# Fitting a nanobody to an Actinomycetes ATPase

The surface covered by this nanobody is largely nonpolar. It belongs to an ATPase from Actinomycetes, possibly a single domain of the protein, and combines a helical stretch, strands bearing leucines and valines, and both ends of the chain.

Target sequence: MGTVAAIGTRTGVCGLALAGVDVLVAEDPDAVRRAWRTLPATVALVLLTPEAAEALGDAVTAPATDRPLTVVLPS

Starting nanobody: QLQLVESGGGLVQAGGSLRLSCTASGSTDLMGWFRQGPGKEREFVASITTSDGNTYYVDSVKGRFTISRDNAKNTLYLQMNSLKSEDTAVYYCAALSYSGGSYFFHWGKGTRVTVSS

A model of the two together, with the target as the first chain:
Amino acid sequence: MGTVAAIGTRTGVCGLALAGVDVLVAEDPDAVRRAWRTLPATVALVLLTPEAAEALGDAVTAPATDRPLTVVLPS
Amino acid sequence: QLQLVESGGGLVQAGGSLRLSCTASGSTDLMGWFRQGPGKEREFVASITTSDGNTYYVDSVKGRFTISRDNAKNTLYLQMNSLKSEDTAVYYCAALSYSGGSYFFHWGKGTRVTVSS
Repeated sequence: MGTVAAIGTRTGVCGLALAGVDVLVAEDPDAVRRAWRTLPATVALVLLTPEAAEALGDAVTAPATDRPLTVVLPS
Repeated sequence: QLQLVESGGGLVQAGGSLRLSCTASGSTDLMGWFRQGPGKEREFVASITTSDGNTYYVDSVKGRFTISRDNAKNTLYLQMNSLKSEDTAVYYCAALSYSGGSYFFHWGKGTRVTVSS
């Protein structure tokens, strides 16, 4: 697992794999939450589809020193 | 195809400064810098979101490095101050683009920064 990961629907994130982004396909909120929990500590930046960001909520996606930075992919 | 061209790397004494540049050939939604030190994995350094200009930094560079972007020139900058030997790495420009309903992540070829003690 590299330093950049992406979580979201297959269509939203599959193109990122070609650049070496670690893609975690998650099509529903429970899958998103499982993917988030499985991220290794080496991940510094997480790209989220809007649906994935909604599933995780502000408490998880807000900036904090104890978790990776998150960026919501534009729709 | 989106192309990213870095420049500004070089040899510098500890405590010194360098400014890296990266010009993108097309539209981006996010740009940033990653680095890979000798024997290490590539690590995130800093990013800036094109739409709102929000910036993000890894803790080890906060207060020393500043990321910025010139939208008119489509150019990303990394101002690196108070450089340490631990900052020695190849620095890669990176960008996120959107095409055909999908996001793509692009890497530059990198520019080498060496910090000597």

Residues are numbered sequentially along each chain, without an antibody numbering scheme. On the target, the helical stretch includes T11, G12, L16 and A19, with V21 just beyond it. The strands supply V4, L45, L47, L69 and V71, and the tail consists of L73, P74 and S75.

All structures and binding effects described here were computed, not measured. Each candidate was made from the best design so far.

## 1. G101H/F105I

Binder G101 only grazed target T11, while F105 lay against target A19 and V21. With G101H/F105I included, the binder was predicted to underperform the starting design. No reliable pose emerged, so the new contacts were unknown, and neither change could be singled out.

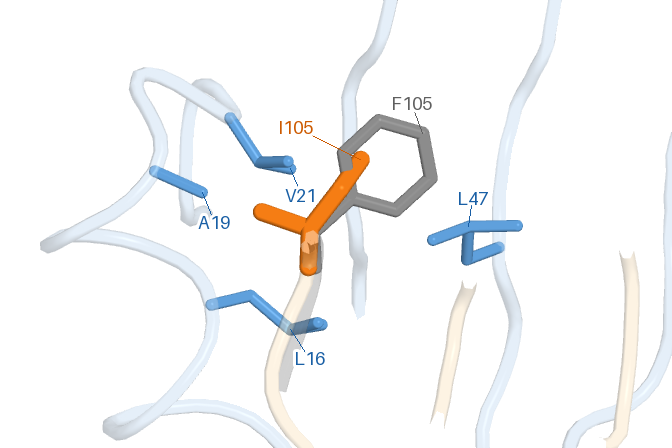
F105I laid onto the earlier design's pose, with the old side chain in gray, the new one in orange, and target L16, A19, V21 and L47 in blue. Throughout, dashed lines are the polar contacts of just the one model drawn; a bond that most other predictions lack is treated as absent in the text.

## 2. L96F/G101Y

This candidate put aromatic rings in place of binder L96, which rested on target L73, and G101, which brushed target T11. The variant was predicted to bind worse than the starting design. It could not be placed with confidence. Crowding by one or both larger side chains was a possible cause.

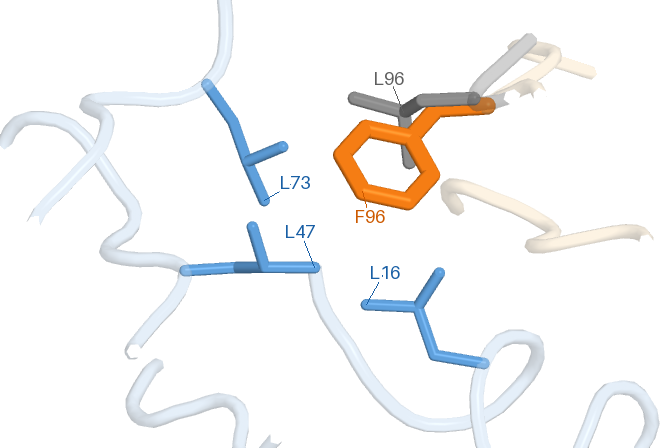
L96F beside target L16, L47 and L73.

## 3. Y103I/F104Y

Binder Y103 touched target L16, L73 and P74, shared a backbone hydrogen bond with L16, and hydrogen-bonded to the backbone of P74. Its neighbor F104 covered target G15. Y103I/F104Y on the binder sent predicted binding down from the starting design. The pose became uncertain. Losing the well-connected tyrosine was a plausible cause, although F104Y may have contributed.

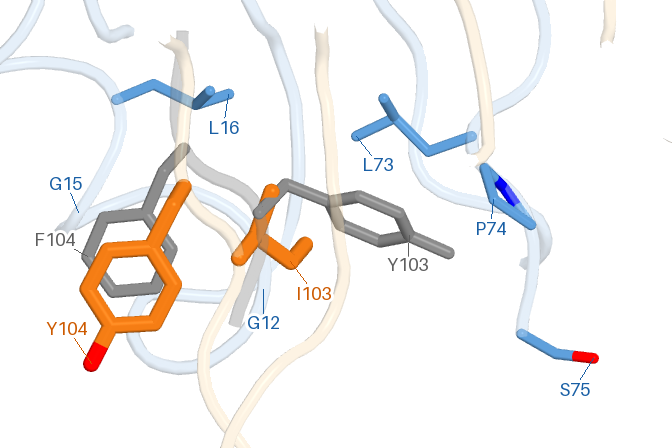
Y103I/F104Y with target G12, G15, L16, L73, P74 and S75.

## 4. F105S

Here the only change was to binder F105, the ring lying on target A19 and V21. If F105S went ahead, the starting design was expected to remain the better binder. No dependable pose was found. Serine is small and polar, so it probably could not cover this nonpolar patch.

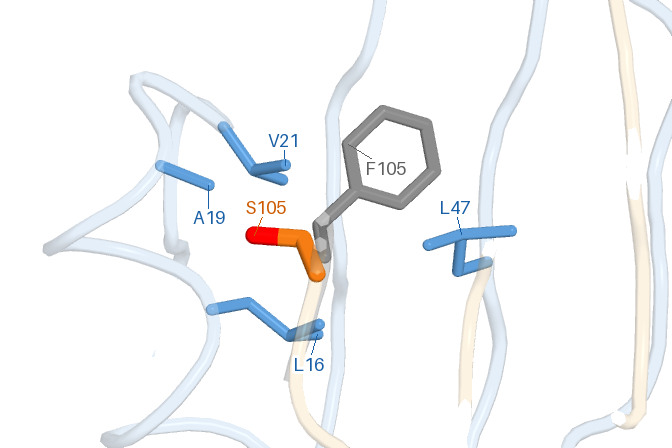
F105S laid onto the earlier design's pose, near target L16, A19, V21 and L47.

## 5. L30W/F105L

Binder L30 had only glancing contact with target L47 and V71, and F105 sat on target A19 and V21. As long as L30W/F105L was included, the binder was predicted to outbind the starting design by a wide margin, and this became the best design so far.

W30 just reached target V71, and L105 kept the contact with A19. Elsewhere, binder W107 gained target M1, while binder Y56 lost target L69. These modest shifts did not explain so large a gain or reveal which change produced it.

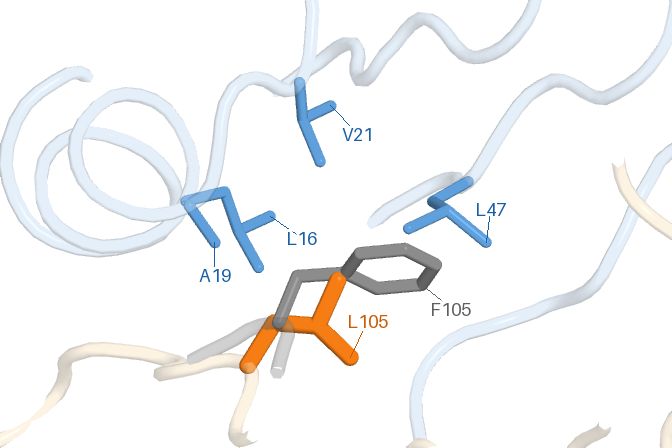
F105L among target L16, A19, V21 and L47.

## 6. Y56Q/L96G

Binder Y56 leaned on target V71, and L96 on target L73. The Y56Q/L96G variant bound far worse than the best design so far, according to the prediction. It had no trustworthy pose. Glutamine is polar and glycine has no side chain, so both changes probably removed useful nonpolar packing.

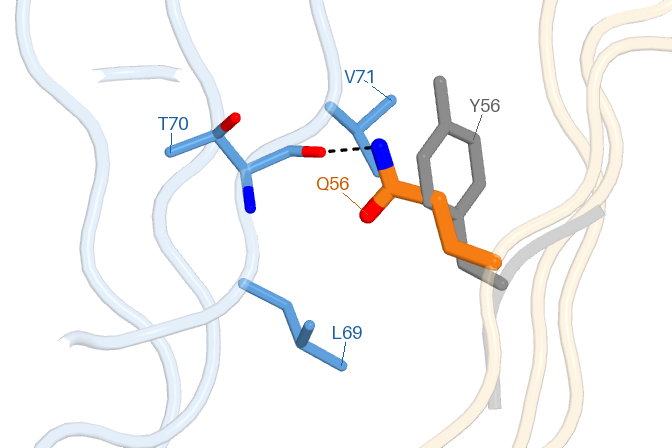
Y56Q next to target L69, T70 and V71.

## 7. S102Y/Y103F

Binder S102 hydrogen-bonded to the backbone of target T11. Y103 lay among target G12, L16, L73 and P74, with hydrogen bonds to the backbones of G12 and P74. With S102Y/Y103F on the binder, computed binding fell far below that of the best design so far. The new contacts could not be established. Both original hydroxyl groups were removed or displaced, which may have cost the loop its anchoring to the target backbone.

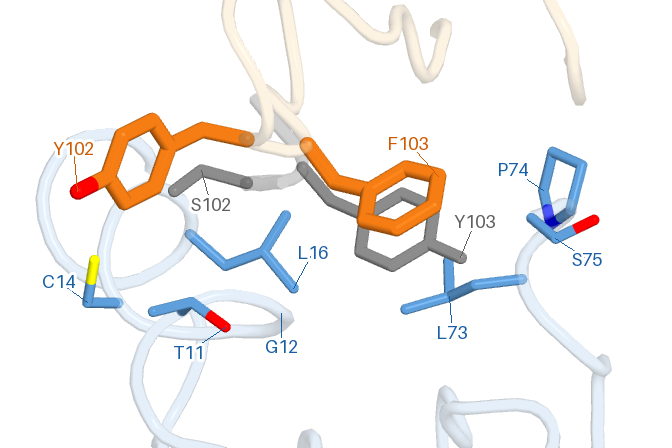
S102Y/Y103F with target T11, G12, C14, L16, L73 and P74.

## 8. L96I

Binder L96, in contact with target L73, was exchanged for its isomer. If L96I was adopted, the best design so far was predicted to be outperformed, and the change was carried forward.

I96 still touched target L73, and binder Y56 regained target L69. Isoleucine has the same volume as leucine but branches nearer the backbone, which may have let the two surfaces settle together more closely.

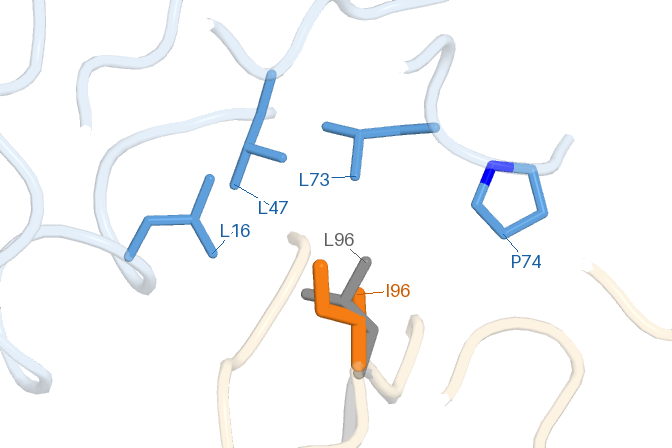
L96I near target L16, L47, L73 and P74.

## 9. S102K

Lysine replaced binder S102, the hydrogen-bond partner of the target's T11 backbone. As long as it carried S102K, the binder was expected to fall short of the best design so far. K102 lay along target T11 and C14 without making the hydrogen bond. The added packing apparently did not repay the loss of a short, well-placed polar contact.

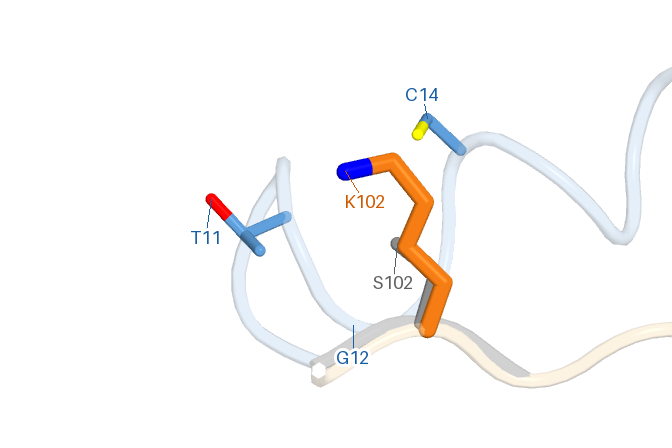
S102K beside target T11, G12 and C14.

## 10. G101N/Y103T

Binder G101 skimmed target T11 and G12. Y103 nestled among target G12, L16, T49, L73 and P74, hydrogen-bonding to the backbones of G12, L16 and P74. The G101N/Y103T variant was computed to bind far worse than the best design so far. Its placement was unresolved. Threonine was probably too short to span the helix and tail as tyrosine had, though G101N could also have done harm.

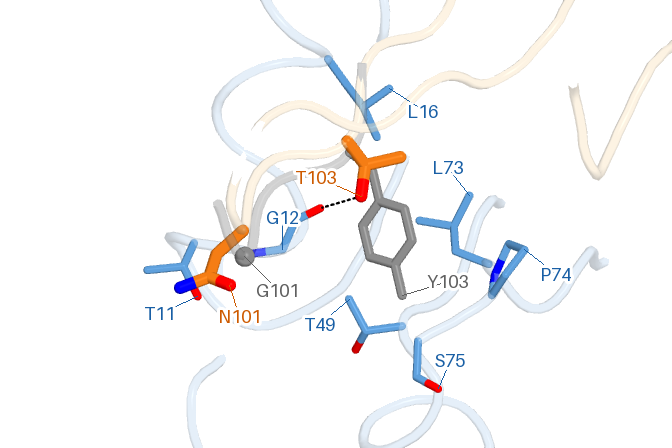
G101N/Y103T with target T11, G12, L16, T49, L73 and P74.

## 11. Y103F

This change removed only the hydroxyl of binder Y103, which bridged the target's helix and tail and hydrogen-bonded to the P74 backbone. Y103F on the binder lowered predicted binding relative to the best design so far.

F103 kept the same packing partners and the backbone hydrogen bonds with target G12 and L16, but the bond to P74 was gone. This clean comparison suggested that the hydroxyl itself mattered, beyond the space filled by the ring.

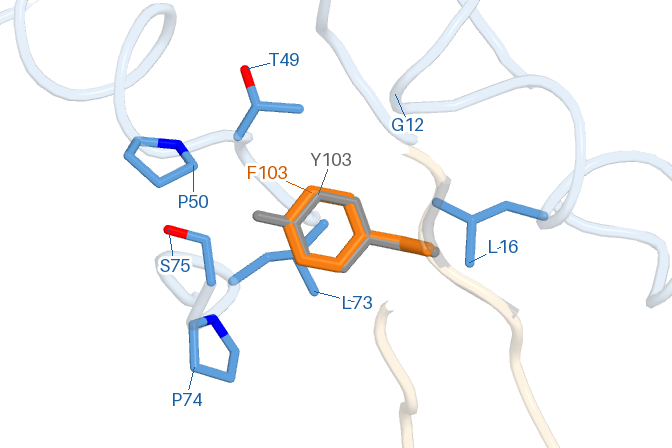
Y103F among target G12, L16, T49, P50, L73 and P74.

## 12. W30Y/S102G

Binder W30 by now rested on target V71, and S102 held its hydrogen bond to the target's T11 backbone. If W30Y/S102G went ahead, the best design so far would remain the stronger predicted binder.

Y30 kept target V71 and added P74, whereas G102 hardly touched target T11 and G12. The missing hydrogen bond was a likely cause, as with S102K, but W30Y was not tested alone.

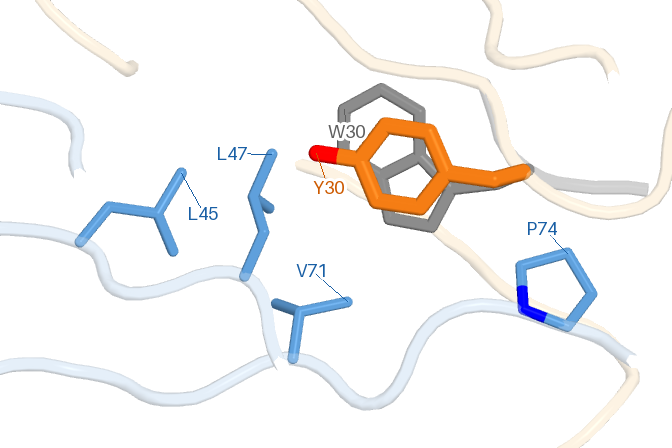
W30Y near target L45, L47, V71 and P74.

## 13. T49L/L105M

The binder's own T49 had no lasting contact with the target, and L105 touched target A19. With T49L/L105M included, the binder was predicted to outbind the best design so far, and both changes were kept.

L49 reached target V71, and M105 covered both A19 and V21. Binder F44 gained a backbone hydrogen bond to target T3, I96 met target L16, and Y98 met target S75. Meanwhile W30 left target V71 and Y56 left target L69. Fuller nonpolar coverage probably helped, though the credit could not be divided between the changes.

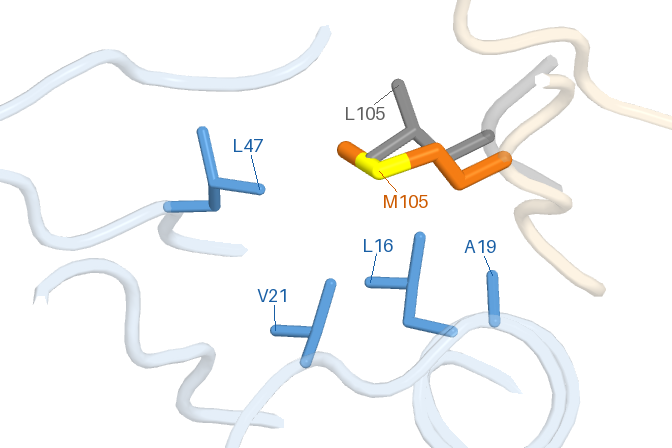
L105M beside target L16, A19, V21 and L47.

## 14. S102T/M105F

Binder S102 bonded to the backbone of target T11, and M105 lay across target A19 and V21. The S102T/M105F variant was expected to bind less well than the best design so far.

T102 preserved the hydrogen bond, and F105 added target L16 and L47. However, binder I96 lost target L16, L49 traded target V71 for P74, and the backbone bond to target T3 passed from binder F44 to R42. The rigid ring or threonine's extra methyl may have shifted the fit: a residue can gain contacts while the whole interface suffers.

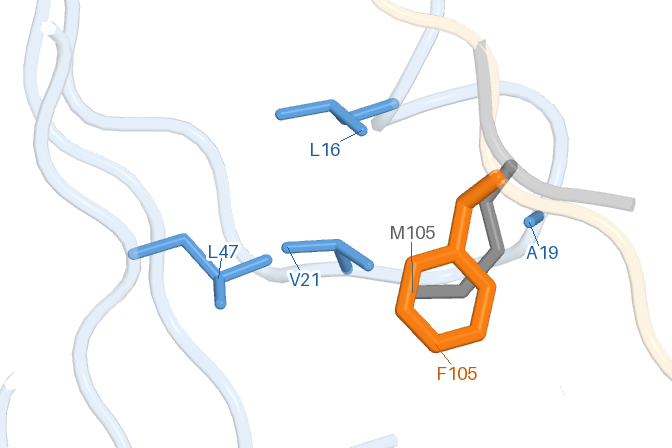
M105F among target L16, A19, V21 and L47.

## 15. Y103N/M105Y

Binder Y103 still joined the target's helix to its tail, now also hydrogen-bonding to the L73 backbone, and M105 covered target A19 and V21. With Y103N/M105Y on the binder, modelled binding dropped far below the best design so far. No convincing pose remained. Asparagine probably could not replace the ring's packing, while tyrosine at 105 may have been too bulky or polar.

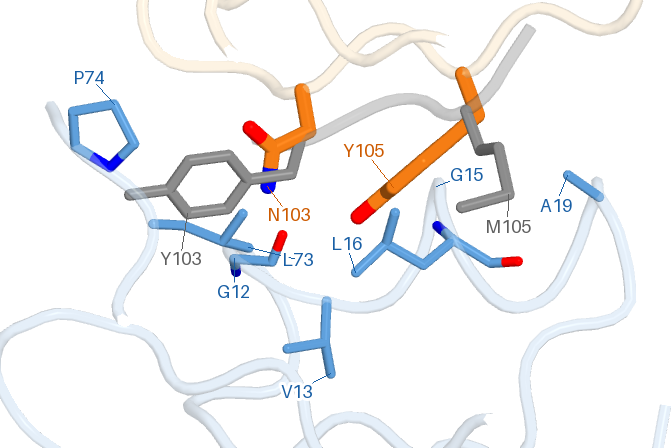
Y103N/M105Y laid onto the earlier design's pose, with target G12, G15, L16, A19, L73 and P74.

## 16. Y98I/M105R

Binder Y98 touched the target's terminal S75, and M105 sat on target A19 and V21. If Y98I/M105R was adopted, the best design so far was predicted to be much the better binder. The complex could not be modelled reliably. Burying arginine's charge against nonpolar residues would be costly, though the contribution of Y98I was unknown.

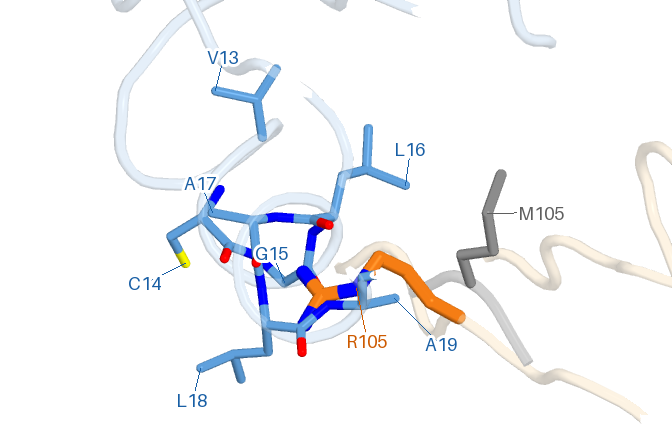
M105R laid onto the earlier design's pose, alongside target V13 through A19.

## 17. G101Q/Y103W

Binder G101 lightly touched target T11 and G12, while Y103 lay between helix and tail, with hydrogen bonds that included the backbones of target L73 and P74. As long as G101Q/Y103W was present, the binder was predicted to trail the best design so far by a large margin.

Q101 remained peripheral. W103 kept the backbone bonds to target G12 and L16 and reached P50, but lost its packing on P74 and its hydrogen bonds to the tail. Binder F44, L49 and Y98 also lost target T3, V71 and S75, respectively. The larger ring, lacking a hydroxyl, may have unsettled the interface, although G101Q could not be excluded.

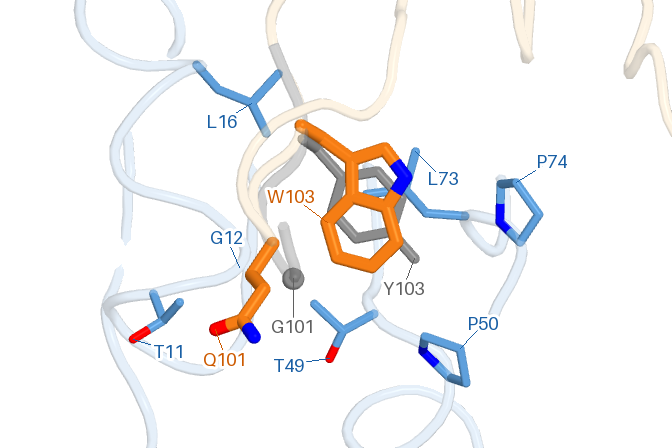
G101Q/Y103W with target T11, G12, L16, P50, L73 and P74.

## 18. D29I

Binder D29 placed a charged side chain against target P74. The D29I variant was predicted to bind better than the best design so far, and it took that design's place.

I29 also rested on P74. Binder W30 gained target L73, while F44 lost its backbone bond to target T3. Proline's ring is nonpolar, so isoleucine probably suited it better than a carboxylate, which prefers water.

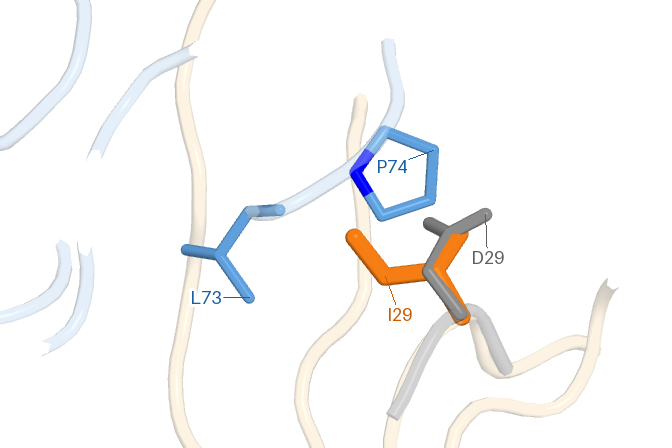
D29I beside target L73 and P74.

## 19. S47E

Binder S47 made only marginal contact with target V71. S47E on the binder brought computed binding down from the best design so far.

E47 merely brushed target L69 and V71. Binder W30 moved from target L73 to L45 and I96 gained target L47, while F34 lost target M1 and L49 lost target V71. A longer, charged side chain beside this nonpolar strand probably disturbed the surrounding packing.

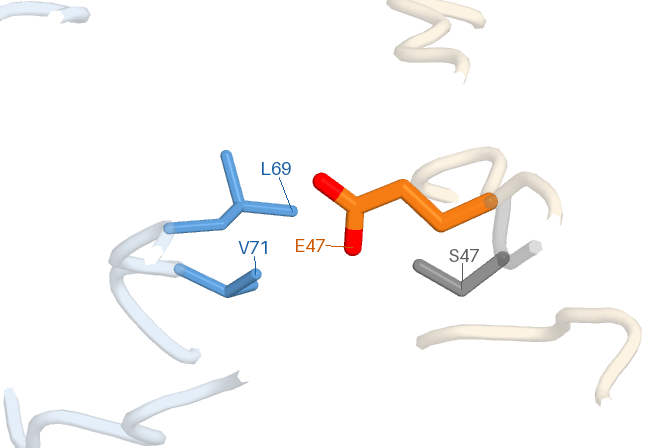
S47E next to target L69 and V71.

## What this target wants from a binder

Candidate 18 was the best overall. It differed from the start by D29I/L30W/T49L/L96I/F105M and was predicted to bind far better, with a confidently modelled interface.

Final nanobody: QLQLVESGGGLVQAGGSLRLSCTASGSTIWMGWFRQGPGKEREFVASILTSDGNTYYVDSVKGRFTISRDNAKNTLYLQMNSLKSEDTAVYYCAAISYSGGSYFMHWGKGTRVTVSS

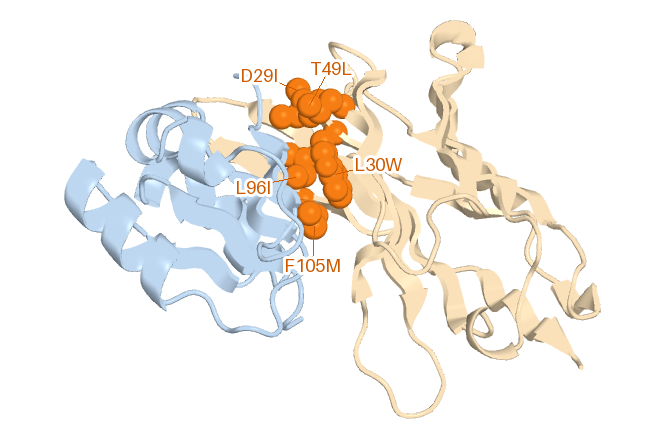
The whole final complex, with the target in pale blue, the binder in pale orange, and side chains that differ from the start as orange spheres.

The predictions favored precise hydrogen bonds to the target backbone, surrounded by nonpolar packing. Binder position 103 did best as tyrosine, with its backbone bonded to the target helix, its ring between helix and tail, and its hydroxyl reaching the tail's backbone. Position 102 did best as serine, bonded to target T11. Every candidate that replaced binder G101 lost ground, though always alongside another change.

Around these anchors, the predictions favored aliphatic side chains: isoleucine at 29 against target P74, isoleucine at 96 against L16 and L73, leucine at 49 against V71, and methionine at 105 against A19 and V21. Only the two isoleucines were tested singly; L49, M105 and W30 each arrived in a paired change. Binder aromatics F34, F44, Y56, Y98, F104 and W107 completed the interface.

The changes to avoid, by these predictions, were charged or small polar side chains facing the nonpolar patches, loss of the hydrogen bond at 102, and any replacement tried for Y103, even another aromatic ring.